Antibody Fv mutations against a Bacteroidales diphosphokinase

The target is 2-amino-4-hydroxy-6-hydroxymethyldihydropteridine diphosphokinase from Bacteroidales, possibly a single domain of it.

Target sequence: MKVIVSLGSNKNQIENIEIAEKELKTFFSAIRFSTTQYTGDGYYNAVGVGETALSYDELRLHAKSLEKRLGRTDDRETIPIDVDILEQNGHCHKPEDMAREYNIILLKELE

Starting design, an antibody Fv (VH and VL): VH: EVQLVESGGGLVQPGGSLRLSCAASGFTLSFYWMHWVRQAPGKGLEWVASIRQDKDIISYADSVKGRFTISADTSKNTAYLQMNSLRAEDTAVYYCAREGPEGYKPLGMDYWGQGTLVTVSS VL: DIQMTQSPSSLSASVGDRVTITCRASQSISYSLAWYQQKPGKAPKLLIYSASNLQSGVPSRFSGSRSGTDFTLTISSLQPEDFATYYCQQYSKSPGTFGQGTKVEIK

Backbone model:
């Protein structure tokens, strides 16, 4: 099953995205990540495309756990890591996020 | 098309309870910051509560903490505001609002409902 | 909490005038500021996000700018449909706080 994941960070951005990529690899049979690019306003982003036997809910639980471990709170100005499951098994969960220009550009790297 | 429809407002006595609903269509509510914002008659906008369901994040204004509870039901694509121990100063039009997705350029509250009136009066 | 001081509280202007409304944040909020328009009996409508980005469907006569903690909404040529109350809002930190509003009246 094909999964598209989005990663974002505005605090320790490259380091936190690398940590998230490493942890995500443990839940996928195969996953490839784009480059990590500056996308403005202190934000860096990367995307991943891969395959997993895990359900959306199982992936979401792992993503939430990672976000909390890296210090995610309700502070809107500081996002240590944001891990979003954009699409799984042909179903797009976040169509507006999928359409963001930076995600379109980064996903083209993985075509 | 994105729509938000509030319901559940009405007249209630001080100390009473109401539950407001915000039915969302055109997007999956649990993936967005959802807010309740109120406006007392002739007054400005006041933030009340927020939820990011998919991240398990909830926050409240100090004026309502302990009395109001925000929640969401993903199967109904609906957010709720349970209001208990209501006071006269809670009288307002209550709006629900969606905030644009996090990321590169956060969008502010890009979609609002039409509001539902809550009147707390003897 | 971050306080948003909005000025003026009201203004009168003629169709075609350039109108400027300001908000000052009590501390740094970077670019996390939005401007809303509200007409009587209606919900607020987002005009500007991230201090200067025009929301889709909003006329180009609206613009926003930032200088430090001072934020400005400008209407370059006021139209009859621009009668409304305008609010700024910071969303940098919880609680997301609104300015007191600026009522724009024609005349």

Structures and outcomes here are all computed, not measured: each effect comes from comparing how a structure prediction model scored the interfaces. Residues are numbered sequentially along each chain.

1. The first design carried two CDR-H2 mutations, VH D54S and D56M. Asp54 had a backbone H-bond to target Arg60 and a salt bridge with target Lys94, though it also sat near target Asp84, a like charge. Asp56 packed against target Lys64 and formed a salt bridge with it. Predicted affinity after D54S and D56M stood below that of the starting design, which remained the working design. The model could not place Ser54 or Met56 with confidence. A likely reason is that two negative charges were lost beside target lysines, but the pair can't be split into separate effects.

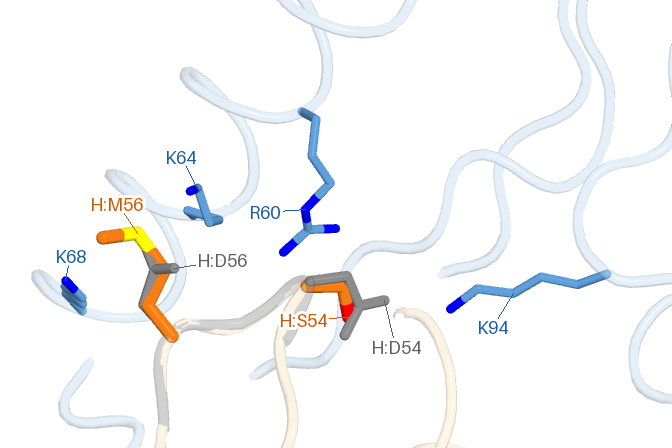
VH D54S and D56M laid onto the earlier design's pose, near target Arg60, Lys64, Lys68 and Lys94; old side chains are gray, new ones orange and target residues blue. Each close-up shows one of several predicted models, with close polar atoms joined by dashes; a bond that most other predictions lack is treated as absent in the text.

2. Next was VH R52D, also in CDR-H2. Arg52 sat close to target Arg72 and Lys94, positive against positive. With R52D introduced, the complex with the target was predicted to be about as tight as before, so the mutation was not kept. Asp52 made no lasting contact of its own. Nearby, VH Asp54 gained an H-bond to target Tyr56 and a salt bridge with target Arg60, and VH Pro101 packed on target Glu96. On the other side, VL Ser32 lost its H-bond to target Glu77 and VL Lys93 its salt bridge with target Asp75. Relief of the charge clash may have been offset by those losses.

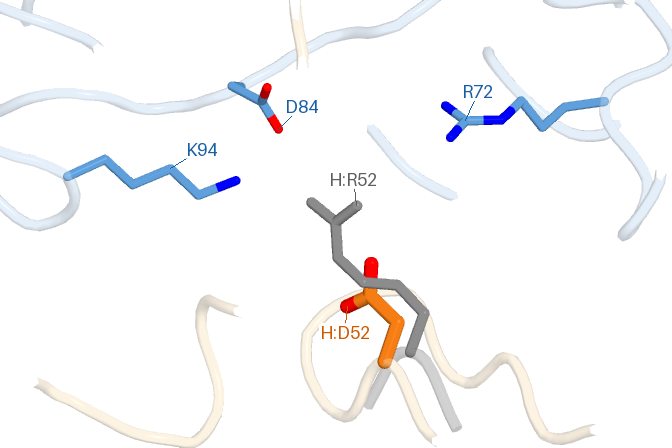
VH R52D, with target Arg72, Asp84 and Lys94.

3. This design paired VH E102D in CDR-H3 with VL S30R in CDR-L1. Glu102 had a salt bridge with target Arg72 but lay near target Asp82, a like charge. Ser30 only grazed target Glu77. Predicted binding of the E102D and S30R variant was a gain over the working design, and it became the new one. Asp102 still sat near Asp82, with no salt bridge to Arg72 in this model. Arg30 packed on Glu77, formed a salt bridge with it, and made a side-chain H-bond to the backbone of target Asp41. Pro101 also packed on Glu96, while VL Lys93 lost its salt bridge with Asp75. Arg30's positive charge plausibly suits the acidic Glu77, but the two mutations were never tested apart.

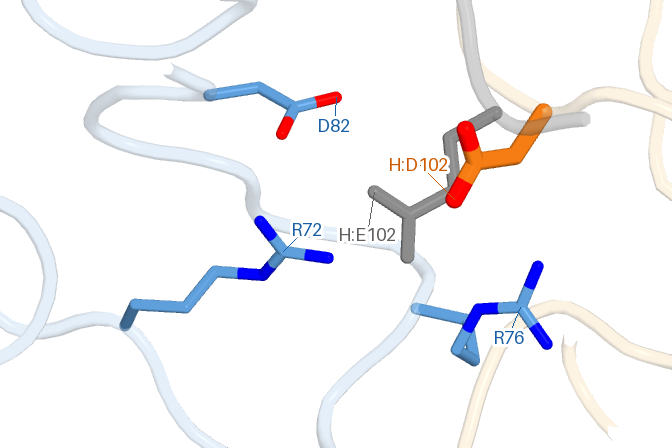
VH E102D, with target Arg72, Arg76 and Asp82.

4. VH R98F came next, in CDR-H3. Arg98 made a salt bridge with target Glu96. Due to R98F, the interaction was predicted to be undermined, and Arg98 stayed. The model gave no reliable placement for Phe98. Phenylalanine has no charge to pair with Glu96, which is probably the main problem.

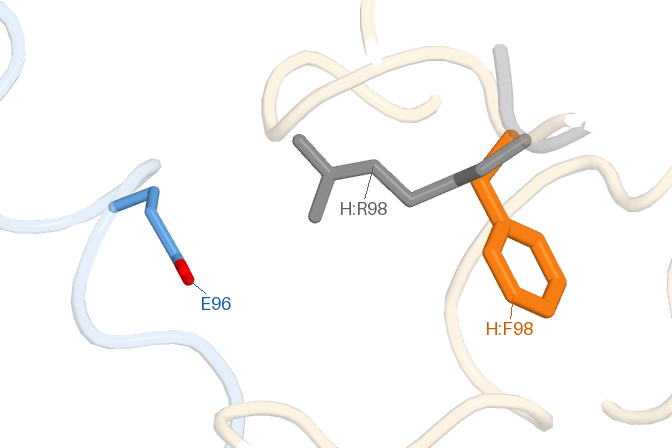
VH R98F, with target Glu96.

5. Two tyrosines changed together: VH Y32F in CDR-H1 and Y104R in CDR-H3. Tyr32 had an H-bond to target Glu96. Tyr104 packed on target Thr39, Gly40, Asp41 and Tyr102, and its backbone H-bonded to target Arg100. Set against the working design, the Y32F and Y104R variant was predicted to bind about equally well, so neither mutation was kept. Phe32 made only marginal contact with Glu96. Arg104 was busy: side-chain H-bonds to Thr39, Gly40, Asn45 and Tyr102, a salt bridge with Asp41, packing on Tyr43 and Tyr102, and a backbone H-bond to Tyr43. But the Arg98 salt bridge with Glu96 and the packing of VH Phe31 on target Tyr56 both disappeared, so gains and losses may have cancelled out.

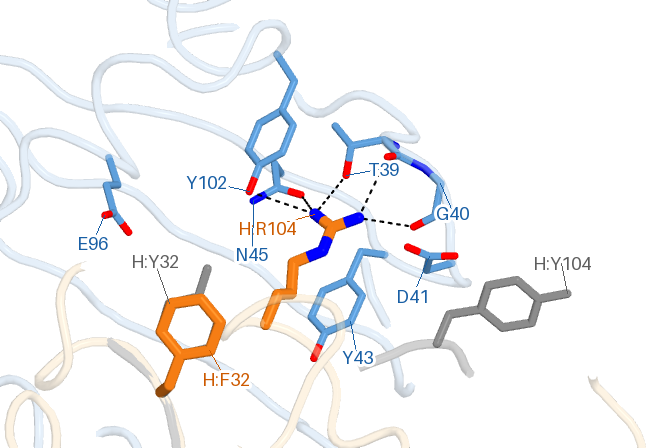
VH Y104R and Y32F in the new pose, with the old binder laid onto it, near target Thr39, Gly40, Asp41, Tyr43, Asn45, Glu96 and Tyr102.

6. VH R98N returned to the Arg98 position and its salt bridge with target Glu96. Predicted affinity after R98N stood far below that of the working design, which was left unchanged. Asn98 could not be positioned with any confidence. Asparagine is polar but uncharged, so, as with R98F, the likely cost is the missing positive charge opposite Glu96.

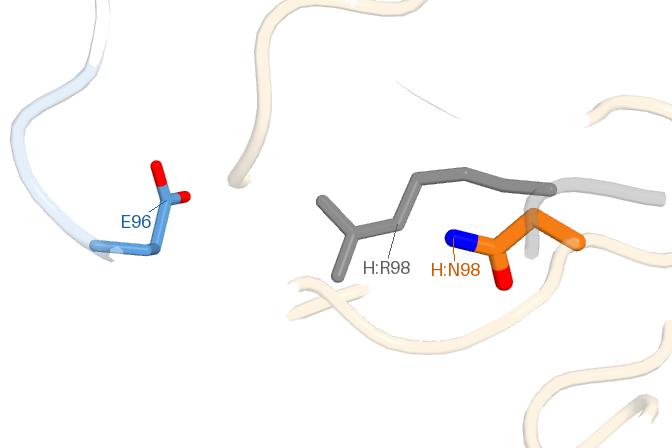
VH R98N, with target Glu96.

7. VH Y104F tested CDR-H3 position 104 alone. As before, Tyr104 packed on target Thr39, Gly40, Asp41 and Tyr102, with a backbone H-bond to Arg100. With Y104F introduced, the complex was predicted to be essentially no different, and Tyr104 was retained. Phe104 packed on Thr39, Tyr43, Asn45 and Tyr102, with backbone H-bonds to Tyr43 and Tyr102. The VL Arg30 salt bridge with Glu77 was lost in this model. The aromatic ring probably supplied enough packing without the hydroxyl.

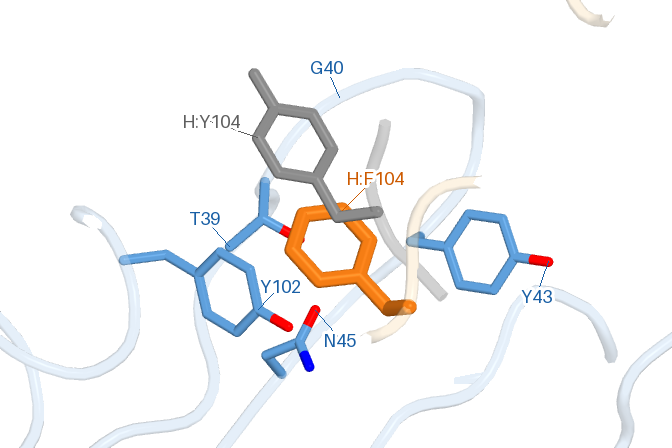
VH Y104F in the new pose, with the old binder laid onto it, near target Thr39, Gly40, Tyr43, Asn45 and Tyr102.

8. The same Y104F was then combined with VH Q53P in CDR-H2. Gln53 had no lasting contact with the target, and Tyr104's contacts were those just described. Predicted binding of the Q53P and Y104F variant was roughly at parity with the working design, so nothing was carried forward. Pro53 merely brushed target Arg60. Phe104 packed on target Gly8, Tyr43, Asn45, Asp82 and Tyr102 and kept a backbone H-bond to Tyr43. Since position 53 barely meets the target, a small effect there is unsurprising.

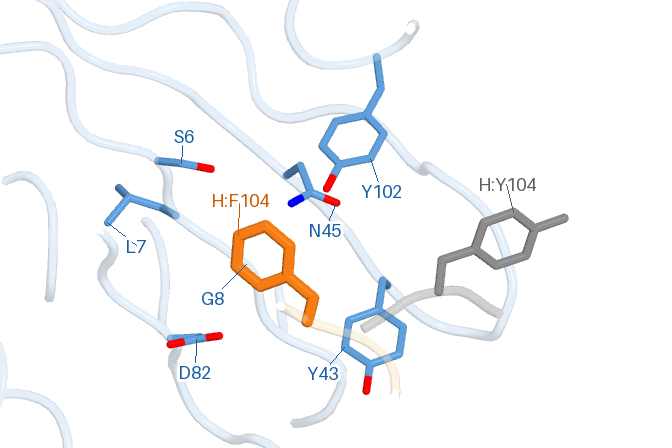
VH Y104F in the new pose, with the old binder laid onto it, near target Ser6, Leu7, Gly8, Tyr43, Asn45, Asp82 and Tyr102.

9. This design joined VH D56Y in CDR-H2 with G103N in CDR-H3. Asp56 packed on target Lys64 and held a salt bridge with it, while Gly103 made only slight contact with target Tyr43. Due to D56Y and G103N, the interaction was predicted to be undermined, and both were dropped. Neither new side chain was placed reliably. Tyrosine can't replace aspartate's charge beside Lys64, which may explain part of the loss, but Asn103 could have contributed too.

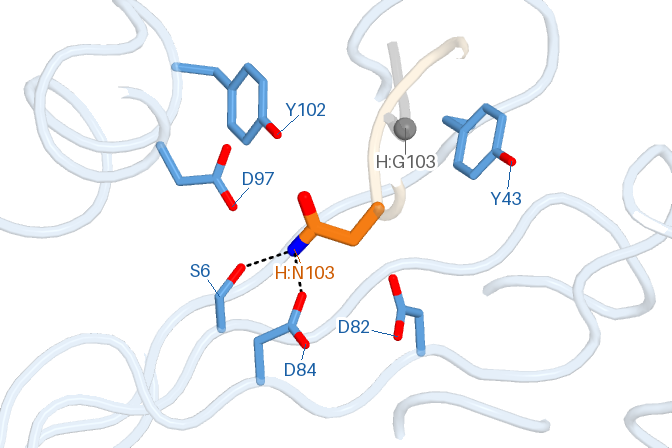
VH G103N, with target Ser6, Tyr43, Asp82, Asp84, Asp97 and Tyr102.

10. VH Y104N put a small polar residue at position 104, where Tyr104 packed on target Thr39, Gly40, Asp41 and Tyr102. Against the working design, the Y104N variant was predicted to be nearly indistinguishable in binding, and Tyr104 stayed. Asn104 made side-chain H-bonds to Thr39, including its backbone, packed on Thr39, Tyr43 and Tyr102, and kept the backbone H-bond to Arg100. Its polar contacts may have made up for the lost ring.

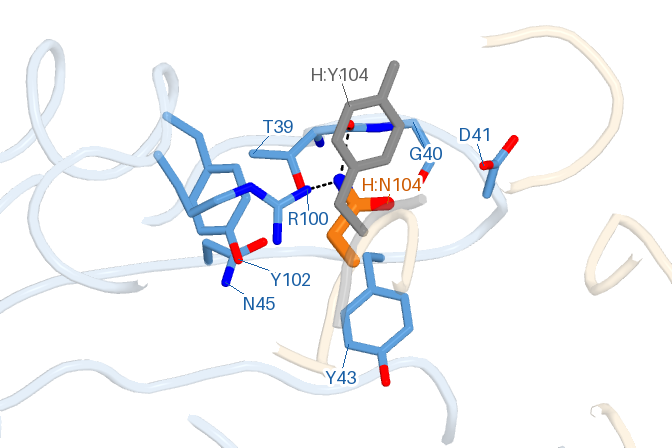
VH Y104N, with target Thr39, Gly40, Asp41, Tyr43, Asn45, Arg100 and Tyr102.

11. VH W33Y swapped one aromatic residue for another in CDR-H1, where Trp33 packed on target Arg76. Predicted affinity after W33Y stood above that of the working design, so Tyr33 was carried forward. Tyr33 packed on Arg76 just as Trp33 had. Tyr104 gained a side-chain H-bond to the backbone of Thr39, while VH Asp54 lost its backbone H-bond to Arg60 and VL Ser92 its backbone H-bond with Arg76. These contacts don't really explain the gain.

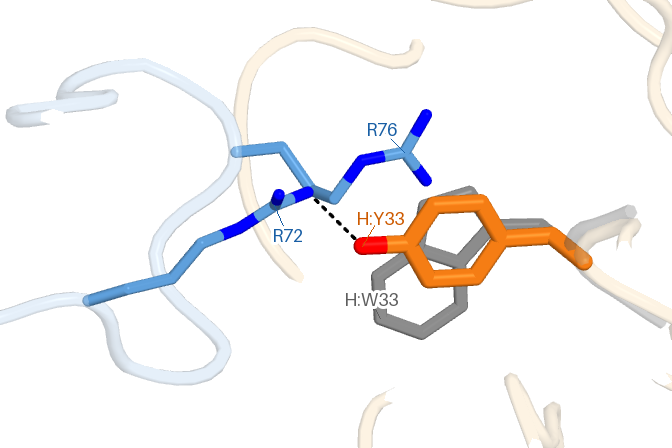
VH W33Y, with target Arg72 and Arg76.

12. Next came VH F31E in CDR-H1 with K55H in CDR-H2. Phe31 packed on target Tyr56, His93 and Lys94. Lys55 had salt bridges with target Glu67, Asp82 and Asp84 and a side-chain H-bond to the backbone of Val83, but sat near Arg72, a like charge. With F31E and K55H introduced, the complex was predicted to be tighter, and both were kept. Glu31 formed salt bridges with Arg60 and Lys94, an H-bond to Tyr56, and packing on all three. His55 kept only an H-bond to Glu67 and packing on Arg72. VH Asp56 lost its contacts with Lys64, and Tyr32 its H-bond to Glu96. Glu31's negative charge looks well matched to its basic neighbors, though the gain can't be assigned to either mutation.

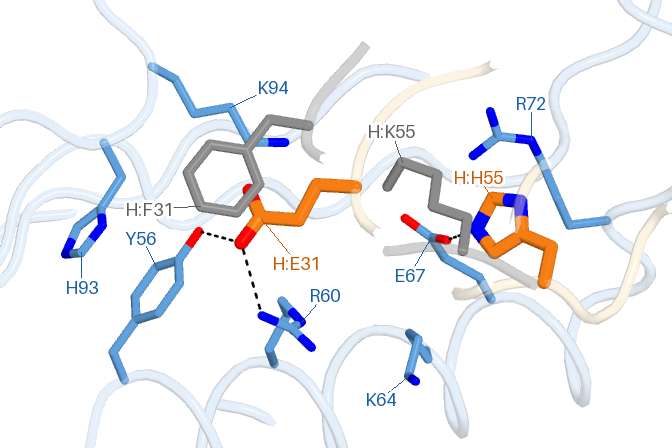
VH F31E and K55H, with target Tyr56, Arg60, Lys64, Glu67, Arg72, His93 and Lys94.

13. VH D102Y changed the CDR-H3 aspartate, which now had a salt bridge with target Arg72 despite lying near Asp82. Predicted binding of the D102Y variant was a loss relative to the working design, so Asp102 stayed. The new VH Tyr102 packed on target Arg76 and H-bonded to it, but the salt bridge with Arg72 was gone. VH Glu31 also lost its packing on Lys94, and Pro101 its packing on Glu96. Losing the negative charge beside Arg72 is the likeliest cause.

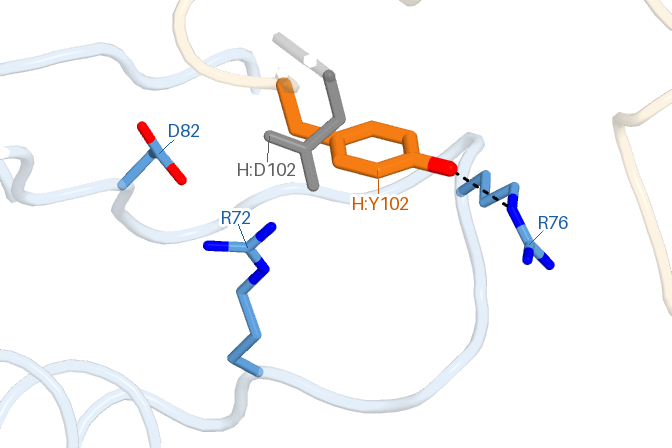
VH D102Y, with target Arg72, Arg76 and Asp82.

14. VH H55L revisited CDR-H2 position 55, where His55 H-bonded to target Glu67 and packed on Arg72. Due to H55L, the interaction was predicted to be strongly reinforced, and Leu55 entered the working design. Leu55 packed on Lys64 and Arg72, and Tyr33 gained an H-bond to Arg76. Two like-charge approaches also appeared: VH Arg52 to target Arg60, and VH Asp102 to target Asp84. Leucine's nonpolar side chain may pack well against the carbon chains of Lys64 and Arg72, though the contacts alone don't account for so large a gain.

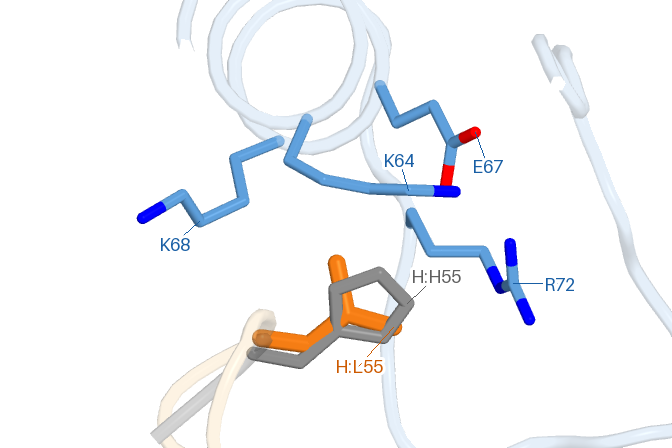
VH H55L, with target Lys64, Glu67, Lys68 and Arg72.

15. VH Y104R was now tried without Y32F. Tyr104 packed on target Thr39, Gly40, Asp41, Tyr43 and Tyr102, with a side-chain H-bond to the backbone of Thr39 and a backbone H-bond to Arg100. Set against the working design, the Y104R variant was predicted to be inferior, and Tyr104 stayed. Arg104 made side-chain H-bonds to Thr39 and Gly40 and packed on Thr39, Tyr43 and Tyr102. Lost were Tyr33's H-bond to Arg76, Pro101's packing on Asp97 and VH Lys105's backbone H-bond to Arg100. Those losses may outweigh the new H-bonds.

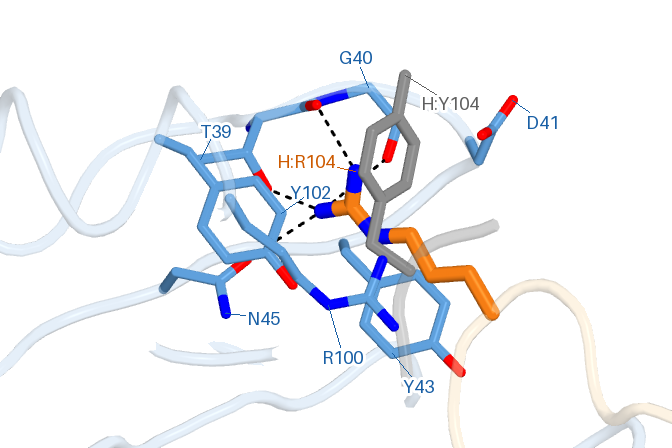
VH Y104R, with target Thr39, Gly40, Asp41, Tyr43, Asn45, Arg100 and Tyr102.

The overall best was therefore the working design from trial 14, predicted to bind far better than the start. It carries VH F31E, W33Y, K55L and E102D, plus VL S30R.

Final design (VH and VL): VH: EVQLVESGGGLVQPGGSLRLSCAASGFTLSEYYMHWVRQAPGKGLEWVASIRQDLDIISYADSVKGRFTISADTSKNTAYLQMNSLRAEDTAVYYCAREGPDGYKPLGMDYWGQGTLVTVSS VL: DIQMTQSPSSLSASVGDRVTITCRASQSIRYSLAWYQQKPGKAPKLLIYSASNLQSGVPSRFSGSRSGTDFTLTISSLQPEDFATYYCQQYSKSPGTFGQGTKVEIK

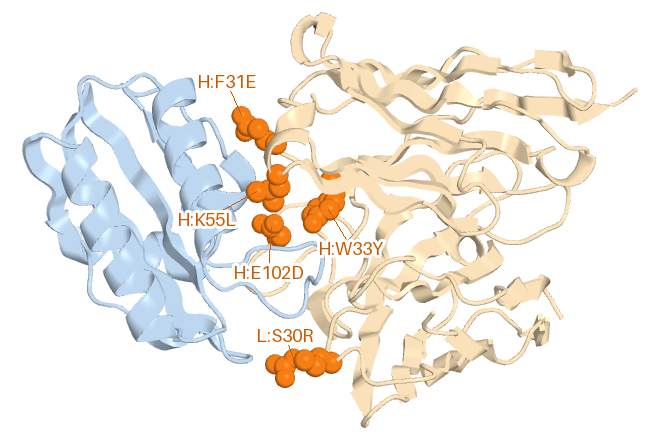
The whole final complex, with the target pale blue, the binder pale orange and the side chains that differ from the start shown as orange spheres.

What this target wants from a binder, as far as the predictions go, is charge matched patch by patch. Its basic stretch (Arg60, Lys64, Lys68, Arg72 and Lys94) favors acidic VH residues: Glu31, Asp54, Asp56 and Asp102. Only Asp102 was tested alone, against tyrosine; the evidence for the other three comes from paired mutations. Target Glu96 calls for a positive charge, and Arg98 is the clearest case, since both uncharged replacements were predicted to hurt. VL Arg30 suits Glu77 and Asp41, again with paired evidence.

Between the charges, Leu55 was strongly favored over histidine for packing on Lys64 and Arg72, and Tyr33 was preferred to tryptophan against Arg76. Position 104 is more forgiving: tyrosine, phenylalanine and asparagine came out about level in an earlier working design, but arginine was worse in the latest one. At position 52, replacing arginine with aspartate changed little.

The predictions advise against removing Arg98, putting tyrosine at 102, or giving up the acidic pair at 54 and 56 together. They also suggest that a long list of new contacts, as with Arg104, doesn't guarantee a better design.